Editing a nanobody against a Thermococcaceae DUF2202 domain-containing protein

Target sequence: MDMVLQLIEKYNLTDPVEGKGIGEFSNPEIQALYNQLVARGEESEIEALKVGALIEEIDIKDLEEWLSKVDNEDIKIVFENLMEGSKNHLRAFTKVLANNYGVKYSPQVLSEEEYQSIVGN

Starting nanobody: QVQLQESGGGLVQAGGSLRLSCAASGTTVSRTNMGWYRQAPGKERELVAGIYPADITVYADSVKSRFTISRDNAKNTVYLQMNSLKPEDTAVYYCAAGSLLLLRYDYWGQGTQVTVSS

Co-folded model of the target and the binder:
Amino acid sequence: MDMVLQLIEKYNLTDPVEGKGIGEFSNPEIQALYNQLVARGEESEIEALKVGALIEEIDIKDLEEWLSKVDNEDIKIVFENLMEGSKNHLRAFTKVLANNYGVKYSPQVLSEEEYQSIVGN
Amino acid sequence: QVQLQESGGGLVQAGGSLRLSCAASGTTVSRTNMGWYRQAPGKERELVAGIYPADITVYADSVKSRFTISRDNAKNTVYLQMNSLKPEDTAVYYCAAGSLLLLRYDYWGQGTQVTVSS
Repeated sequence: MDMVLQLIEKYNLTDPVEGKGIGEFSNPEIQALYNQLVARGEESEIEALKVGALIEEIDIKDLEEWLSKVDNEDIKIVFENLMEGSKNHLRAFTKVLANNYGVKYSPQVLSEEEYQSIVGN
Repeated sequence: QVQLQESGGGLVQAGGSLRLSCAASGTTVSRTNMGWYRQAPGKERELVAGIYPADITVYADSVKSRFTISRDNAKNTVYLQMNSLKPEDTAVYYCAAGSLLLLRYDYWGQGTQVTVSS
């Protein structure tokens, strides 16, 4: 469930509301999306891993867009490091799905080409 | 770039049904957050329904159980099936596309009018 916590932290940064608890958002669209991802990840270990992989795809795409807009070099380095961490997590989640459960993850946010450049050999 | 074209609006009696379509180009609807928004005169634009990667859907409380958002990936098209329409559903309906984590819908259609007569 570390990936659910990562989603909470990311959405709290984009929708910060003073006095809100963990997993509470002021934007009702974000709140509904968060609730559905948590519920899906709680169904099984396979679904938790798939939700984790989906979150990492979202993180990678969002960081790519932020990197294209940022002109501060110190912030770029932080975002590049976060993106490499997300790529490592994506590789790990998809490897566990394949090796432990025989499940081949298909990318749902990244293009097939970009996904394969990250996880494939 | 991304272009969105809505269709299917019109005049309908209360209790009736309509199906809105949003044909997209320049983006892949299965990999992008897509939404239907509406704006009645004198009101702010509001979310009606959203569809996201991994087949996640959300609905405004006012339309829950009456409206269904769906997509056809082969046609790169998003639909809004509207059943049990009420006069308060009268609005211009907009298709929107954007990034999930930016929480911004950068691309909008021109809108299609839905009018529900009492």

The site spans target helices bearing Glu29 to Arg40 and Ile58 to Trp66, plus a loop around Val109. The nanobody's CDR1 meets the loop, CDR2 lies mainly along the first stretch, and CDR3 reaches both. Numbering is sequential along each chain, without an antibody scheme. All structures and binding outcomes are computed, not measured. Each variant is made from the baseline, the best design so far.

1. The I56L/L101F variant's predicted hold on the target is firmer than the starting design's, and it becomes the baseline. In CDR2, Leu56 keeps isoleucine's contacts with target Leu33, Gln36 and Leu37. In CDR3, Phe101 retains target Asp62 but leaves Lys10, Tyr11 and Ile58. Elsewhere, packing on target Leu33 and Leu54 increases, perhaps outweighing a lost hydrogen bond from framework Tyr37 to target Glu29.

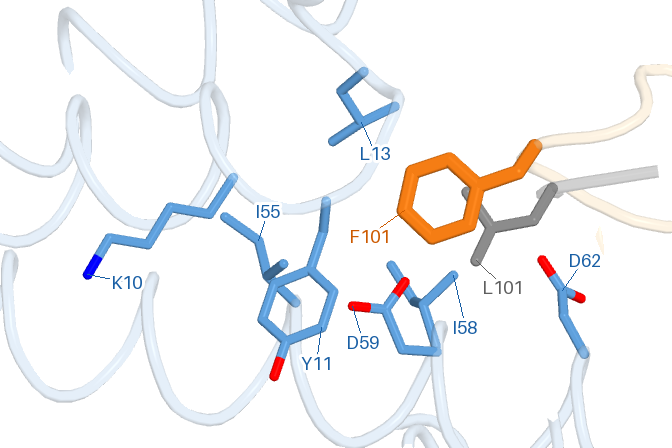
L101F near target Tyr11, Ile58 and Asp62, with the old side chain gray, the new one orange and target residues blue. Each close-up shows one of several predicted models, with close polar atoms joined by dashes; some don't hold up in repeat predictions, and the text doesn't count them.

2. The T57V/L102R variant shows essentially unchanged predicted binding, so the baseline stays. Binder position 57 hydrogen-bonds to target Gln36 through its backbone, which valine preserves. Arg102 rests on target Trp66 as leucine does and adds a salt bridge to Asp62, without net benefit for the pair.

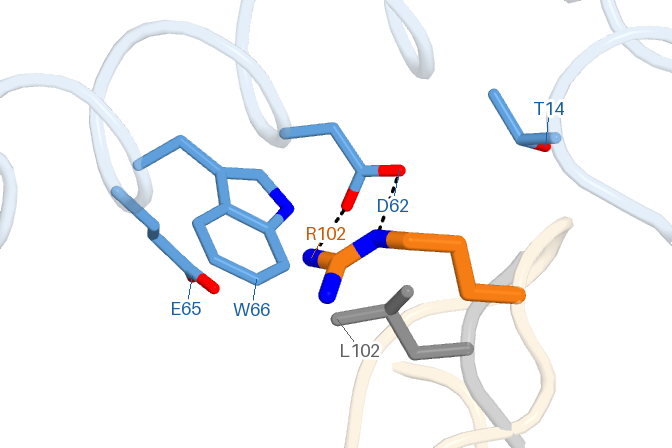
L102R beside target Asp62, Glu65 and Trp66.

3. For P53R/L102W, the predicted strength of binding shrinks sharply, and the edits are dropped. In the baseline, Pro53 sits against target Val109 and Leu102 against target Trp66. The variant has no reliable pose; losing proline's rigidity or adding bulk at either position could be responsible.

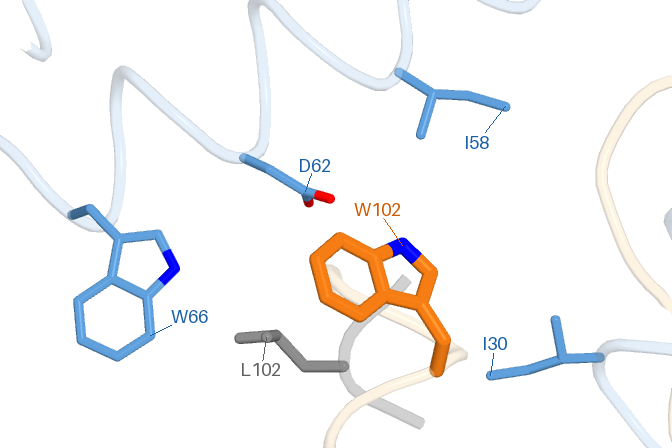
L102W laid onto the baseline pose, near target Asp62 and Trp66.

4. Judged against the baseline, the L103Y/Y105L variant's modelled hold is far looser. Baseline Leu103 contacts target Asn27, Glu29 and Ile30, while binder Tyr105 hydrogen-bonds to that glutamate. Leucine cannot supply this bond, and tyrosine may crowd position 103, though the variant cannot be placed well enough to tell.

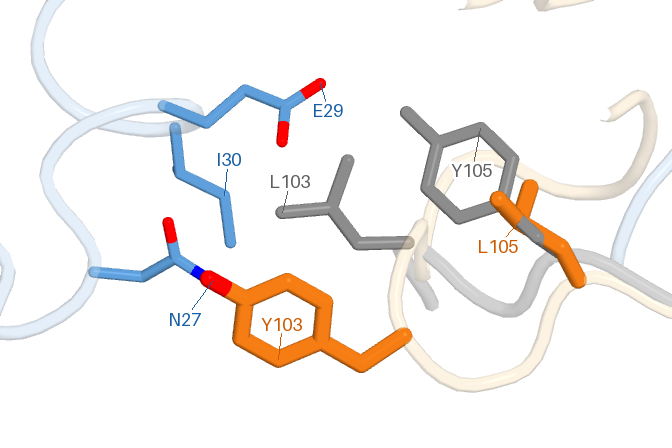
L103Y/Y105L laid onto the baseline pose, with target Asn27, Glu29 and Ile30.

5. The A54V/S99T variant shows much poorer predicted binding. Baseline Ala54 lies against target Leu54 with its backbone bonded to target Arg40, and binder Ser99 hydrogen-bonds to target Asp62. Both replacements branch close to the backbone and might disturb these contacts, but their placement is uncertain.

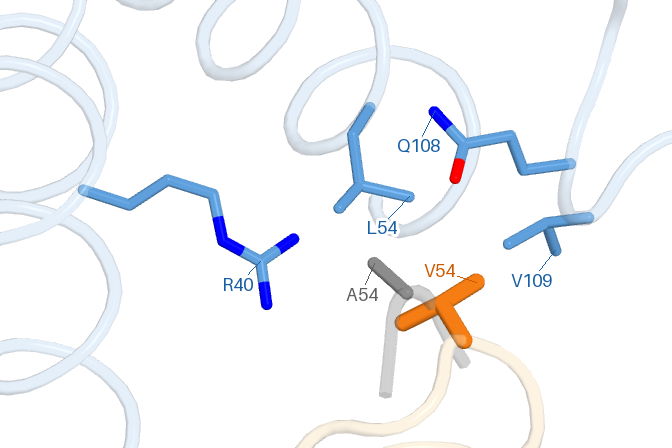
A54V among target Arg40, Leu54 and Gln108.

6. For R31L/R104H, computed binding strength falls steeply. Baseline Arg31 hydrogen-bonds to the backbone of target Pro107 and Leu110, which leucine's side chain cannot do. Binder Arg104 sits near the like charge of target Lys69, so replacing it seems the less likely cause. No dependable pose emerges to check this.

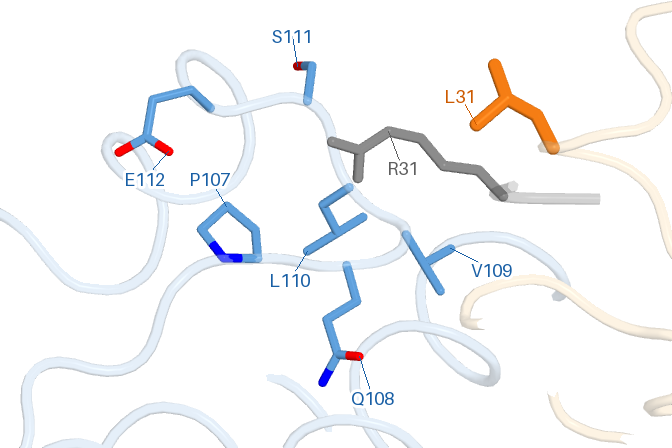
R31L beside the target loop from Pro107 to Glu112.

7. The Y52V/F101S variant's predicted hold is far looser than the baseline's. Binder Tyr52 normally hydrogen-bonds to target Glu29 and covers Leu33, while binder Phe101 leans on target Asp62. Shrinking both aromatics plausibly removes too much contact surface, although the new arrangement is unresolved.

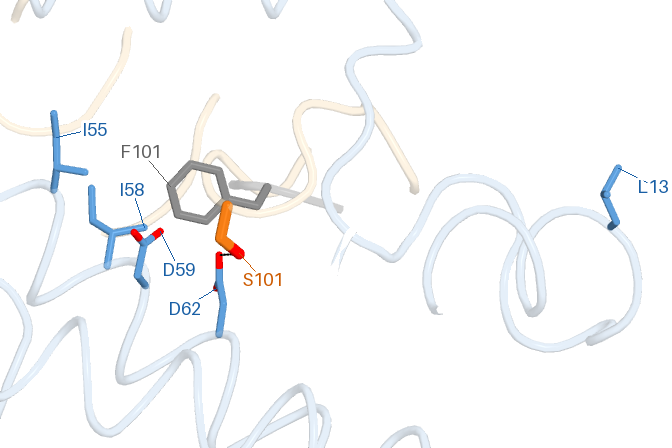
F101S near target Ile58, Asp59 and Asp62.

8. The A54G/L103N variant shows poorer modelled binding. Gly54 keeps the backbone bond to target Arg40 and adds one to Gln108, but loses alanine's packing on Leu54. Asn103 hydrogen-bonds to target Asn27 and still touches Ile30, but leaves Glu29. Reduced nonpolar contact may outweigh the gains, which include a salt bridge from binder Asp106 to target Lys69.

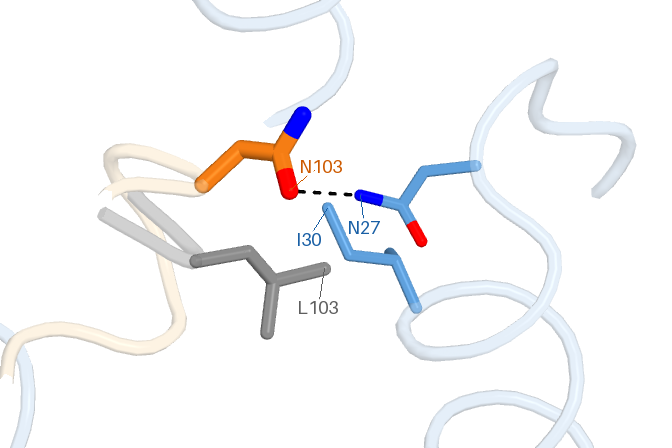
L103N with target Asn27 and Ile30, the old binder laid onto the new pose.

9. For Y52F/F101L, the expected strength of binding shrinks greatly. Phe52 lacks the hydroxyl that bonds to target Glu29, and position 101, beside target Asp62, reverts to its starting leucine. The hydroxyl is a reasonable suspect, but with paired edits and no trustworthy pose, neither can be singled out.

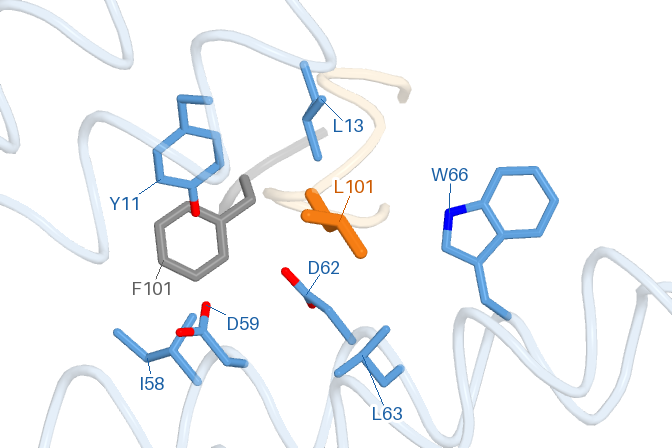
F101L near target Ile58, Asp62 and Trp66.

10. Against the baseline, still I56L/L101F, the V58N/S99N variant's predicted hold is firmer, and both edits carry forward. Binder Val58 packs against target Glu29, Ala32 and Leu33, whereas Asn58 only grazes the first two. Asn99 exchanges serine's hydrogen bond to target Asp62 for a bond and packing with Glu65. The longer amide may suit this acidic stretch, though either edit could account for the gain.

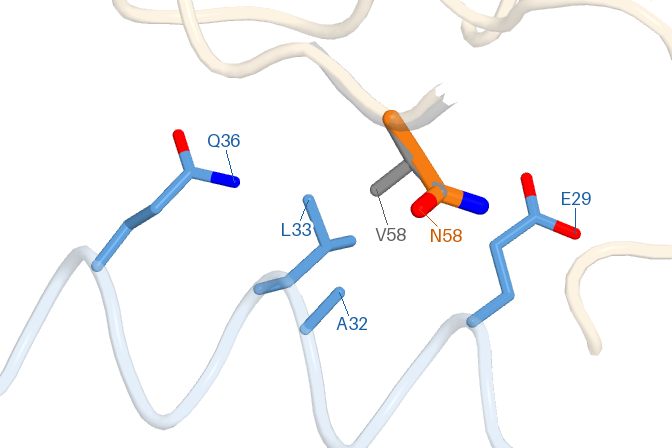
V58N facing target Glu29, Ala32 and Leu33.

11. The R31E/R104N variant shows much poorer predicted binding. Glu31 forms a salt bridge with target Lys61 but gives up arginine's bonds to the backbone of target Pro107 and Leu110. Asn104 removes the like charge near target Lys69 and finds no lasting partner. A carboxylate cannot donate hydrogen bonds to backbone carbonyls, so losing the loop anchor probably dominates.

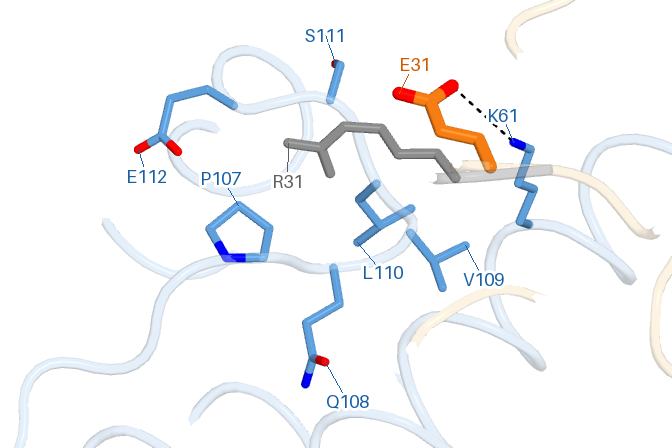
R31E with target Lys61, Pro107 and Leu110.

12. For R31W/L103H, modelled binding strength drops heavily. Tryptophan is unlikely to reproduce binder Arg31's bonds to the target loop, and histidine brings a polar ring where binder Leu103 meets target Glu29 and Ile30. Either could matter, as the variant settles into no credible position.

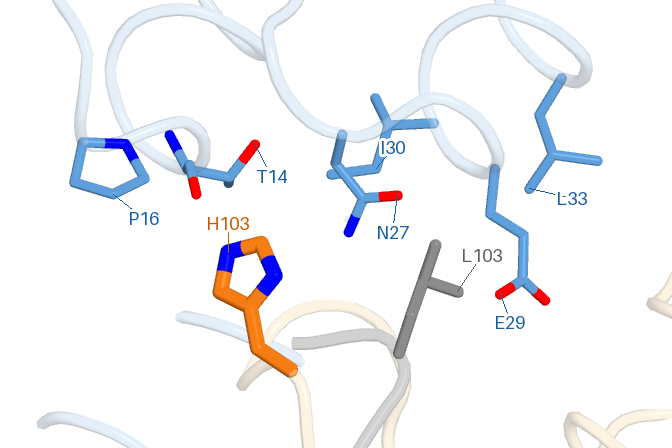
L103H laid onto the baseline pose, near target Glu29, Ile30 and Leu33.

13. Judged against the baseline, the L100T/Y105R variant's computed hold is firmer, making it the new baseline. Arg105 replaces tyrosine's hydrogen bond to target Glu29 with a salt bridge, and Thr100 contacts target Glu65 instead of Ile58. Binder Leu102 and Leu103 gain packing on target Trp66 and Leu33 respectively, while binder Phe101 loses packing on target Thr14 and Asp62. Charge pairing is a plausible contributor, but it is not tested alone.

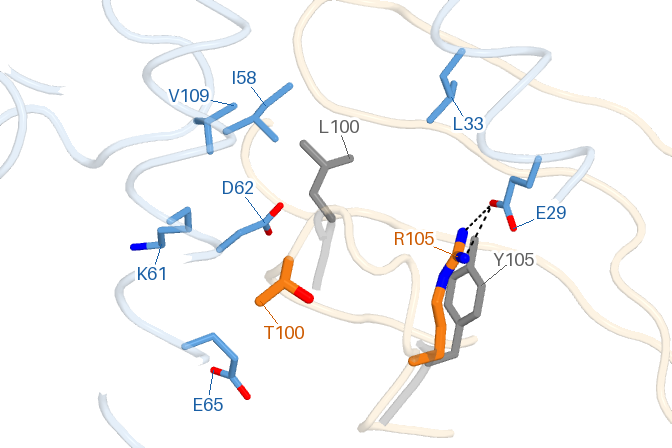
L100T/Y105R with target Glu29, Ile58 and Glu65.

14. The A54N/R104T variant shows far poorer predicted binding. Baseline Ala54 fits against target Leu54 and Gln108 while bonding to Arg40, and asparagine may be too large there. Removing binder Arg104's charge near target Lys69 does not rescue the pair, whose bound geometry remains unclear.

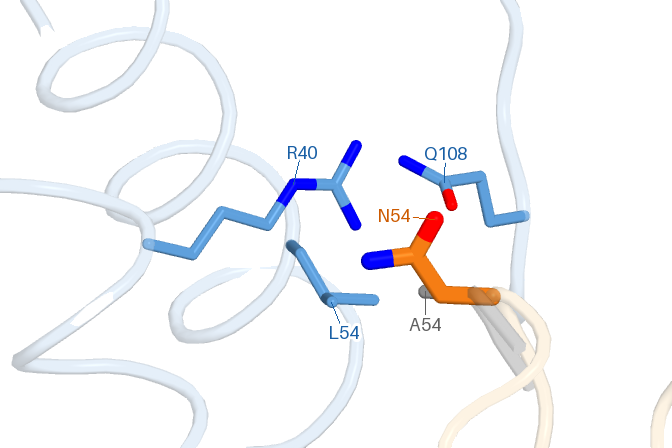
A54N among target Arg40, Leu54 and Gln108.

15. For T57S/L102Y, the predicted strength of binding persists, and the baseline stays. Ser57 keeps the backbone bond to target Gln36, and Tyr102 takes over leucine's packing on target Trp66. Both positions appear tolerant while these contacts survive.

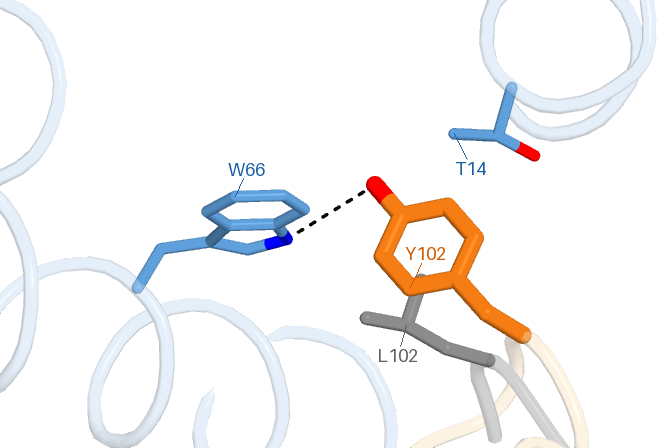
L102Y beside target Thr14 and Trp66.

16. The N99D/R104G variant's modelled hold is neither clearly firmer nor looser, so it is not kept. Asp99, like asparagine in this baseline, only brushes target Lys61. Gly104 removes the charge near target Lys69, while binder Leu103 shifts from target Glu29, Ile30 and Leu33 to Trp66. These changes may offset one another.

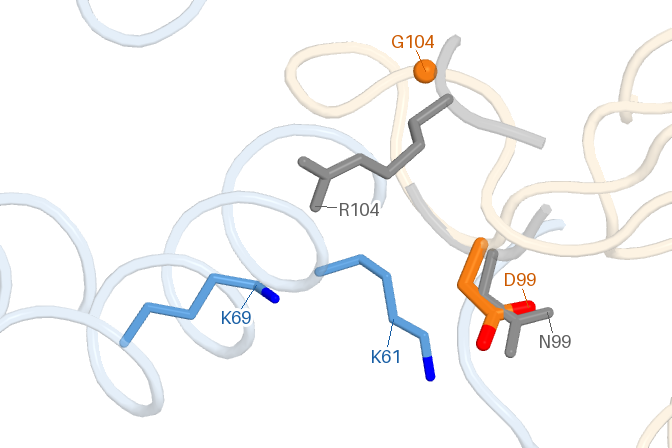
N99D/R104G with target Lys61 and Lys69.

The best design is variant 13, carrying I56L/V58N/S99N/L100T/L101F/Y105R: QVQLQESGGGLVQAGGSLRLSCAASGTTVSRTNMGWYRQAPGKERELVAGIYPADLTNYADSVKSRFTISRDNAKNTVYLQMNSLKPEDTAVYYCAAGNTFLLRRDYWGQGTQVTVSS

Its predicted binding is far better than the starting design's, with moderate confidence in the modelled interface.

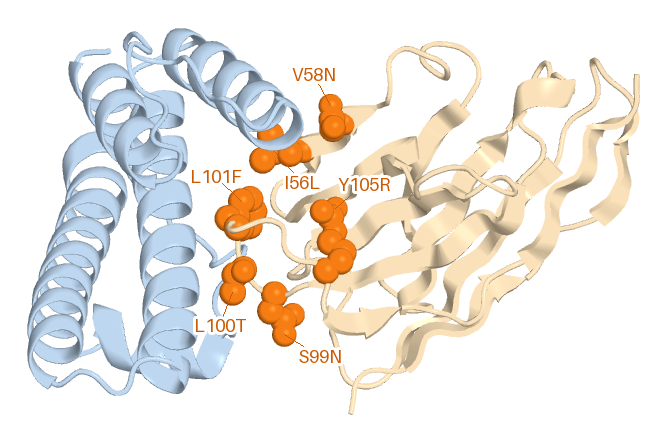
The final complex, with the target pale blue, the binder pale orange and side chains that differ from the start as orange spheres.

Since all edits come in pairs, preferences at single positions are inferences. The predictions favor a binder with Arg31 donating hydrogen bonds to the target loop backbone, and with Tyr52 and Arg105 meeting target Glu29 through a hydroxyl and a positive charge. They favor nonpolar side chains at binder positions 56, 101 and 103, gathered around target Leu33, and compact Pro53 and Ala54 against target Val109 and Leu54. Small polar residues suit binder positions 58, 99 and 100. Position 57 accepts valine or serine, and position 102 accepts arginine or tyrosine against target Trp66.

The changes to avoid in the binder are replacing Arg31, removing the Tyr52 hydroxyl, resizing Ala54 and making Leu103 more polar, all of which occur only in variants predicted to bind worse. An extra salt bridge or one less like-charge pairing does not reliably improve the prediction.